User: The target is a structural protein from Alcanivoracaceae: MEAPNQFYDKSLPRGIRNNNPGNIRKSGDAWQGLADIQPDSAFFSFADPVYGIRALAKIIRNYRDRYGLHTVEGIINRWAPPVENNTGAYVNAVAAAVGVGPNQPLAFDAGQMRALVSSIIQHENGQQPYSAATIDDGIARAGWA

The starting design is a 76-residue minibinder: QIERHPQYQRFLEATGKERLDRETRIRAFVQNYQNAVAAARQGPPPGRGGEEDSDFSFDLDDPDLQEVMRRYREQQ

In silico complex, binder last:
Amino acid sequence: MEAPNQFYDKSLPRGIRNNNPGNIRKSGDAWQGLADIQPDSAFFSFADPVYGIRALAKIIRNYRDRYGLHTVEGIINRWAPPVENNTGAYVNAVAAAVGVGPNQPLAFDAGQMRALVSSIIQHENGQQPYSAATIDDGIARAGWA
Amino acid sequence: QIERHPQYQRFLEATGKERLDRETRIRAFVQNYQNAVAAARQGPPPGRGGEEDSDFSFDLDDPDLQEVMRRYREQQ
């Protein structure tokens, strides 16, 4: 596990190389599992992908619990607002991957959570390289059942 | 003096750093505080990762924290 070497591997998508597959931007916030070094000027680097996935899943949990966002459209509009994103295309990709209409309320069961997190990772990075076990571990660490 | 501020204890608990050695804990807190100050000059980023979403966010308007960190900087 040579996290520092990976952080400089430009053949990897930025979110994958940072162990931050949700591309969570640096801010004044702090997260569990941030790497000791932060080589990317704009995005957090996590020590292990499970922590980056946890952070992604925790944001989704907060969206449901704090902002009442229960649909792919609601979640992705907050996650990737139109000012910086093609949010409509993002919504459609995620909704298709989860197997729901964009405005269909989510059950947030384990299958939907895995599909939701995996499709966000796919959209953000152009690939989803993590095992189902790693995805599920990150979801569980974020406080999902 | 850093170690007595309530935001230090909340930071350690929220980020899981309580079991690290003293110098490592202080260094992590100072680095994250400095990042928060720099980020405040740019305004909050749009979308994901807002203040309420993370494990911990500083209250940068806390005058006791401001004074503690001012003194730390002067000793550097």
């Amino acid at each position: 596990m040579e996290a520092p070497n990976q952080f400089y591997d430009k053949s990897l998508p930025r979110g994958i190389r940072n162990n931050n597959p949700g591309n969570i931007r640096k801010s004044g916030d702090a997260w569990q599992g941030l790497a000791d070094i932060q080589p990317d000027s704009a995005f957090f680097s996590f020590a292990d992908p499970v922590y980056g996935i946890r952070a992604l899943a925790k944001i989704i949990r907060n969206y449901r619990d704090r902002y009442g966002l229960h649909t792919v459209e609601g979640i992705i509009n907050r996650w990737a607002p139109p000012v910086e994103n093609n949010t409509g295309a993002y919504v459609n990709a995620v909704a298709a991957a989860v197997g729901v209409g964009p405005n269909q309320p989510l059950a947030f069961d384990a299958g939907q959570m895995r599909a939701l997190v995996s499709s966000i990772i796919q959209h953000e990075n152009g690939q989803q390289p993590y095992s189902a076990a790693t995805i599920d571990d990150g979801i569980a660490r974020a406080g999902w059942a | 003096q850093i170690e007595r501020h309530p935001q230090y204890q909340r930071f350690l608990e929220a980020t899981g750093k309580e079991r690290l050695d003293r110098e490592t804990r202080i260094r992590a807190f100072v680095q994250n505080y400095q990042n928060a100050v720099a980020a405040a000059r740019q305004g909050p980023p749009p979308g994901r990762g807002g203040e309420e979403d993370s494990d911990f966010s500083f209250d940068l308007d806390d005058p006791d924290l401001q004074e503690v960190m001012r003194r730390y900087r002067e000793q550097q």

Where does it sit?

Reply: A long binder loop lies across the target's helices and loops. Binder Arg48 pairs with target Glu124, and binder Asp55 with target Arg54 and Lys58. The binder's first two helices rest against target Ser27, Gly28 and Ala30. Every structure and binding outcome here comes from computation, not experiment.

User: Round one puts serine in place of binder Ala28 and proline in place of Glu51. What happens?

Reply: The calculation favors the pair, which becomes the running best. In the loop, Glu51 only grazes target Asp29, whereas proline rests against target Ser27. Stiffening the loop and removing a like charge may both help. Ser28, in helix 2, has no stable contact, but neither mutation is tested alone.

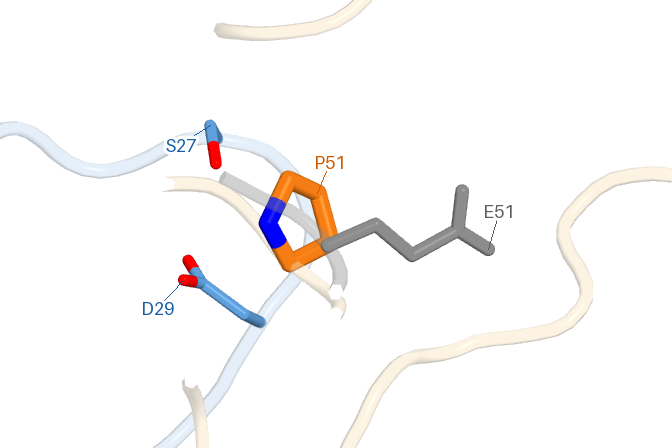
Proline (orange) in place of binder Glu51 (gray), with target Ser27 and Asp29 (blue). Throughout, dashed lines are the polar contacts of just the one model drawn; the text follows the consensus of the predictions, so the two can differ.

User: What about methionine in place of Asp53 and asparagine in place of Ser57?

Reply: This is a poorer predicted binder than the running best. Methionine spreads over target Ile59, Asn62, Tyr63 and Tyr67, but Asp53's side-chain hydrogen bond to Asn62 and backbone bond to Lys58 disappear. Loop position 57 stays peripheral. Added nonpolar contact may not repay the lost bonds.

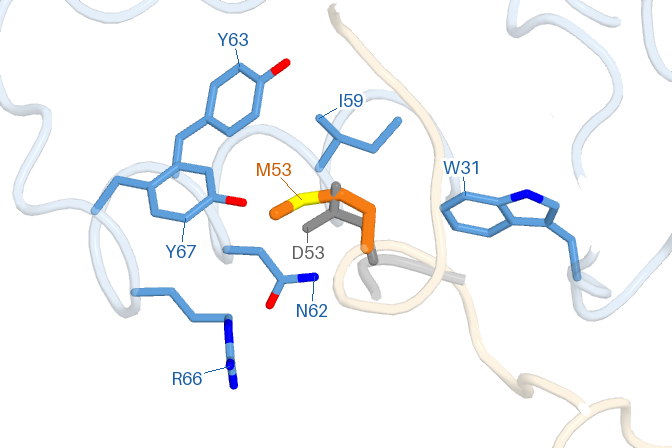
Methionine in place of Asp53, with target Ile59, Asn62, Tyr63 and Tyr67.

User: And valine in place of Thr15, in helix 1?

Reply: The predicted effect is neutral, so threonine stays. Both similarly shaped side chains lie against target Ala30 and Trp31, suggesting that the hydroxyl matters little.

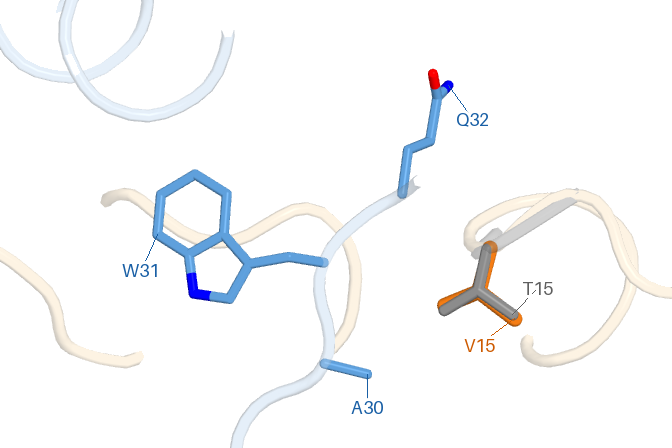
Valine in place of Thr15, with target Ala30, Trp31 and Gln32.

User: Methionine in place of Lys17?

Reply: It is predicted to bind much more tightly and joins the running best. This loop position trades a hydrogen bond to target Leu34's backbone for packing against that residue. Binder Thr15 and Ser28 gain hydrogen bonds to the backbones of target Gly33 and Asp36, respectively. A flexible nonpolar side chain may let both helices settle closer.

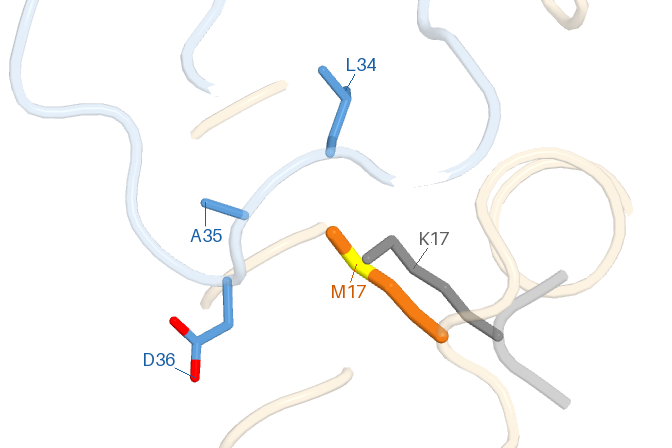
Methionine in place of Lys17, with target Leu34, Ala35 and Asp36.

User: How about tryptophan in place of Met17 and tyrosine in place of Asp55?

Reply: The calculation strongly disfavors them, and both are dropped. The variant cannot be placed reliably, so its contacts are unknown. Tyrosine lacks the charge for Asp55's salt bridges to target Arg54 and Lys58, and tryptophan might crowd target Leu34.

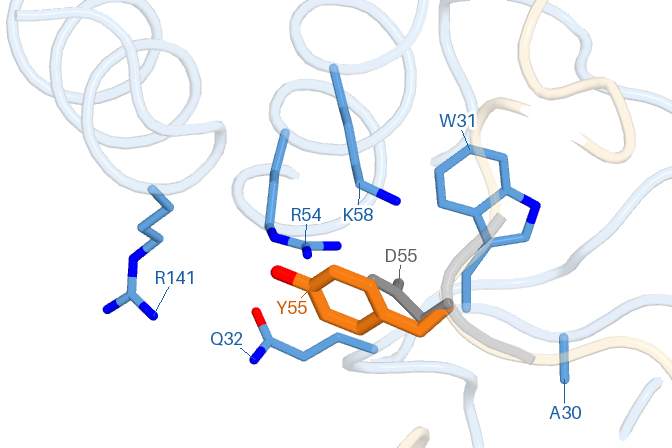
Tyrosine in place of Asp55, overlaid on the earlier pose, with target Trp31, Arg54 and Lys58.

User: Threonine in place of Gln31, with serine in place of Arg48?

Reply: By the model, this variant is far less likely to bind. Arg48 reaches target Trp79, Asn85 and Glu124, while short, uncharged serine holds none of them. In helix 2, threonine still touches target Gln38 but loses glutamine's hydrogen bond to its backbone. Losing arginine plausibly costs more, though this round cannot separate the two.

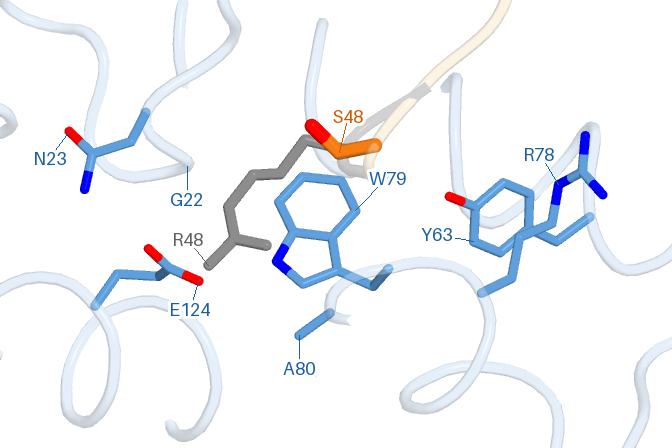
Serine in place of Arg48, with target Trp79, Ala80 and Glu124.

User: Alanine in place of Ser28, and aspartate in place of Pro51?

Reply: The predicted effect is strongly negative. Alanine has no hydroxyl to bond with target Asp36's backbone. Aspartate gives up proline's contact with target Ser27 and brings a negative charge near target Asp29. Either loss could contribute.

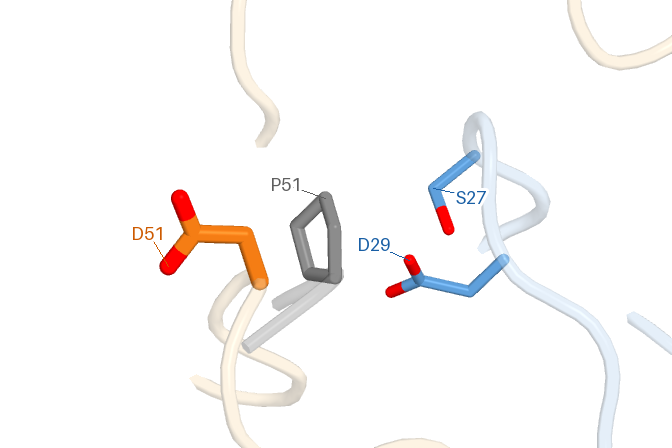
Aspartate in place of Pro51, with target Ser27 and Asp29.

User: In helix 2, what of aspartate in place of Asn35 and arginine in place of Ala38?

Reply: They give a better predicted binder, the new running best. Aspartate keeps asparagine's packing against target Lys26 and adds a salt bridge to it. Arginine just brushes target Ser41, where alanine has no partner. The charge pair is the likelier explanation, but it is not isolated.

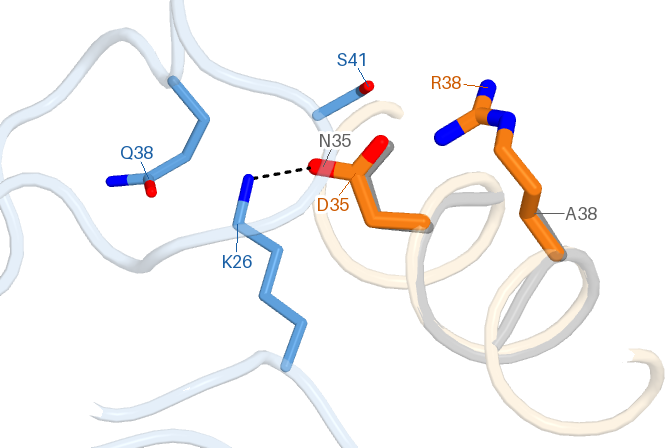
Aspartate in place of Asn35 and arginine in place of Ala38, with target Lys26, Gln38 and Ser41.

User: Alanine in place of Gly47, plus glutamine in place of Phe58?

Reply: This design is predicted to bind much more weakly. Alanine meets target Pro81 more fully than glycine does, but position 58 loses its backbone hydrogen bond to target Gly28, and binder Ala39 and Pro45 leave target Ser27. The loop's shape may depend on glycine's flexibility, phenylalanine's bulk, or both.

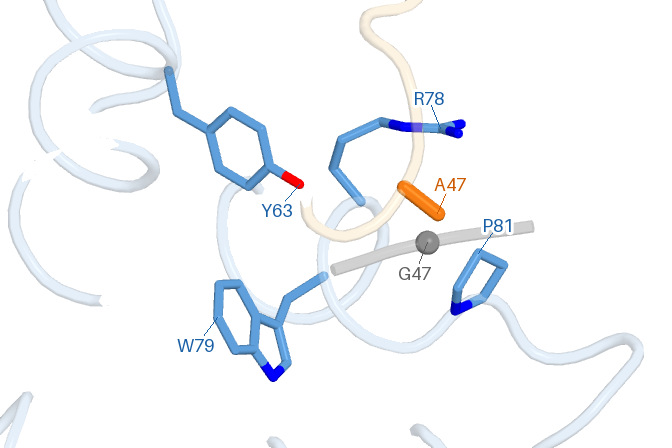
Alanine in place of Gly47, with target Arg78, Trp79 and Pro81.

User: What does valine in place of Ser54 do?

Reply: It is heavily disfavored by the calculation. Valine still lies against target Asp29 and Trp31, but the backbone hydrogen bond to target Lys58 goes, and binder Arg48's bonds rearrange. A branched, nonpolar side chain may distort this stretch of loop.

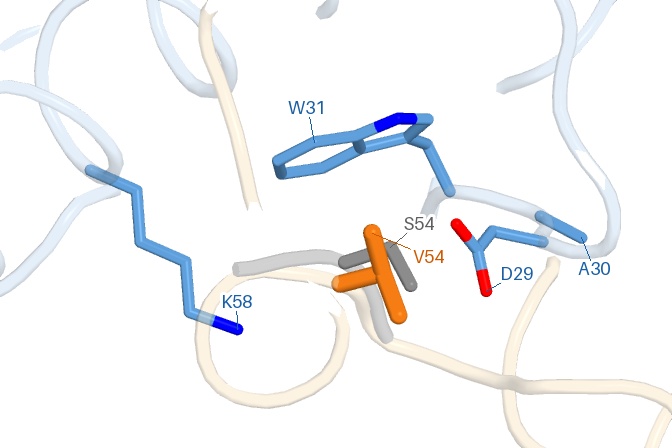
Valine in place of Ser54, with target Asp29, Trp31 and Lys58.

User: Aspartate in place of Pro51, together with leucine in place of Arg73?

Reply: The model makes binding less likely. Position 73, in helix 3, has no lasting target contact either way, while position 51 again lets go of target Ser27. Both variants carrying Asp51 fall behind, which points toward proline, although each includes another mutation.

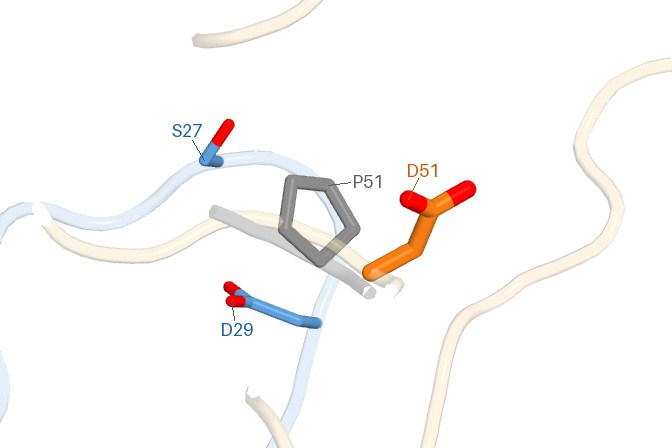
Aspartate in place of Pro51, beside target Ser27 and Asp29.

User: Methionine in place of Phe56?

Reply: Predicted binding is about unchanged, and the running best keeps phenylalanine. Packing on target Ala30 is lost, but the backbone hydrogen bond to it survives, and binder Ala14 gains one with target Gln32. The ring appears replaceable.

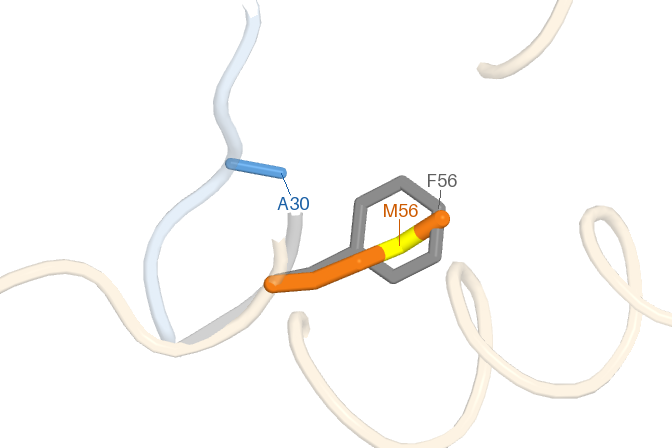
Methionine in place of Phe56, with target Ala30.

User: How about lysine in place of Asp55 and leucine in place of Phe56?

Reply: That is a far poorer predicted binder, with no dependable pose. Lysine puts a positive charge where aspartate pairs with target Arg54 and Lys58, so repulsion is a reasonable inference. Leucine's share is unknown.

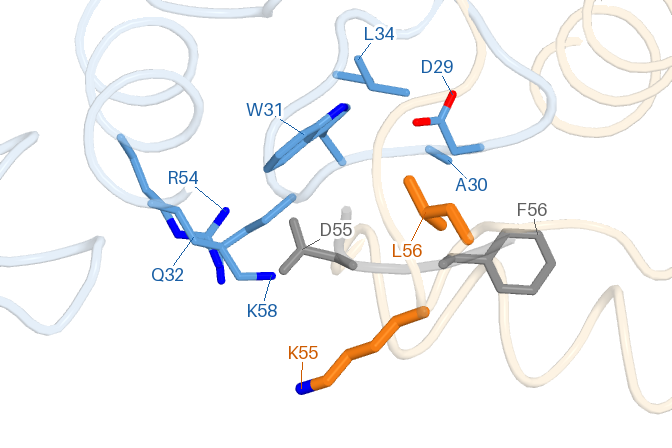
Lysine in place of Asp55 and leucine in place of Phe56, overlaid on the earlier pose, with target Ala30, Arg54 and Lys58.

User: Glutamine in place of Glu52, with asparagine in place of Phe56?

Reply: Binding becomes much less likely, by the model, and no trustworthy placement emerges. The original residues hydrogen-bond to target Arg66 and Ala30 through their backbones, which the replacements could also do, so the contacts explain little. Lost negative charge near Arg66, or a polar group beside Ala30, might matter.

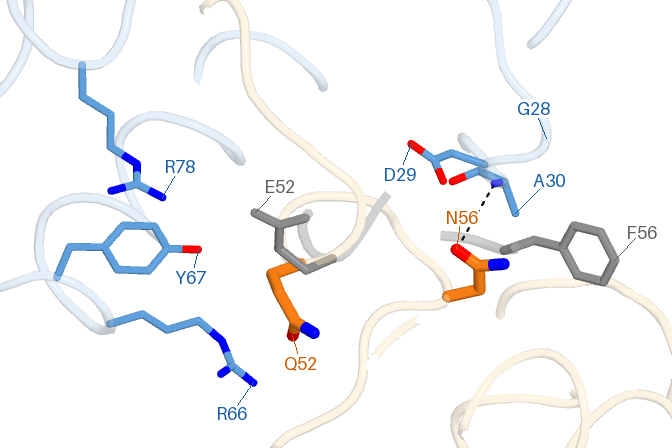
Glutamine in place of Glu52 and asparagine in place of Phe56, with target Ala30, Arg66 and Tyr67.

User: Asparagine in place of Ser54, and methionine in place of Phe56?

Reply: The predicted effect is negative. Asparagine keeps serine's contacts, but binder Pro51 slips off target Ser27, and methionine again gives up packing on target Ala30. Since methionine alone is neutral, the larger side chain at 54 is the probable cause.

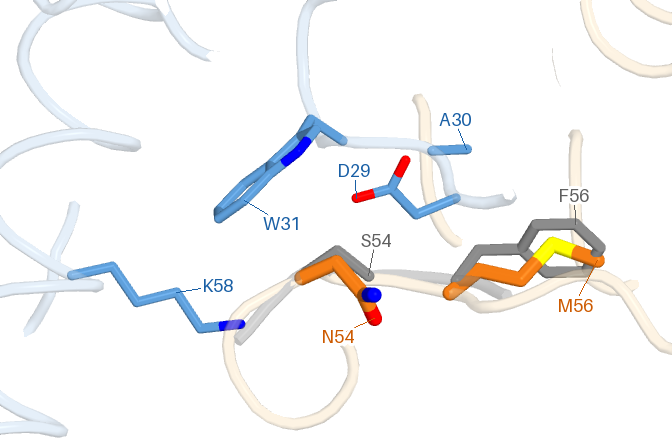
Asparagine in place of Ser54 and methionine in place of Phe56, with target Asp29, Ala30, Trp31 and Lys58.

User: And tryptophan in place of Asp55?

Reply: It is predicted to bind far more weakly, and its position on the target is uncertain. A bulky neutral ring cannot reproduce the salt bridges to target Arg54 and Lys58. Here, replacing Asp55 is enough by itself to undo the modelled fit.

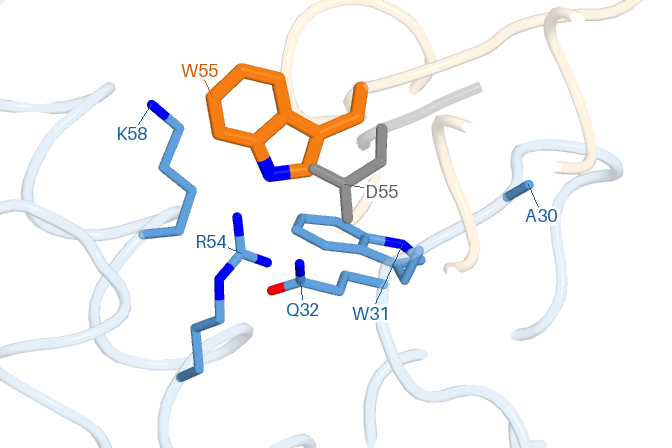
Tryptophan in place of Asp55, with target Trp31, Gln32, Arg54 and Lys58.

User: Which design is best overall?

Reply: The one carrying Met17, Ser28, Asp35, Arg38 and Pro51, a far better predicted binder than the start, with a confidently modelled interface: QIERHPQYQRFLEATGMERLDRETRIRSFVQNYQDAVRAARQGPPPGRGGPEDSDFSFDLDDPDLQEVMRRYREQQ

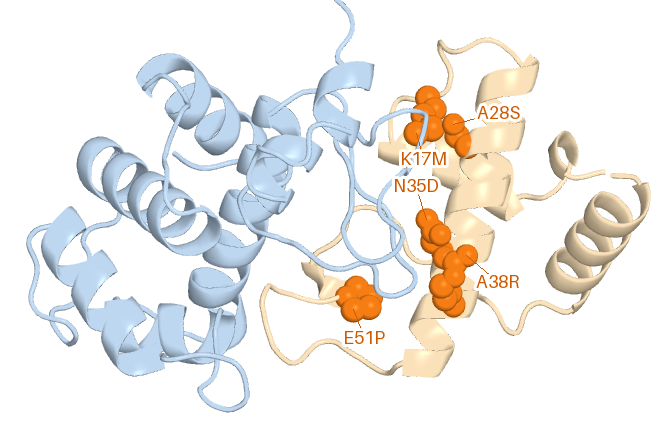
The final complex, with the target pale blue, the binder pale orange and side chains that differ from the start as orange spheres.

User: What does this target want from a binder?

Reply: The predictions favor a loop with two charged anchors: aspartate at binder position 55, facing target Arg54 and Lys58, and probably arginine at 48, reaching target Trp79 and Glu124. Between them, they favor a small serine at 54 and, on evidence from paired mutations, glycine at 47, proline at 51 and aspartate at 53.

Elsewhere, they favor methionine at 17 against target Leu34 and, less certainly, serine at 28 bonding to target Asp36 and aspartate at 35 beside target Lys26. Valine at 15 and methionine at 56 are tolerated.

They argue against aromatic or positive residues at 55, larger side chains at 54 and, more tentatively, an acid at 51 or a short side chain at 48.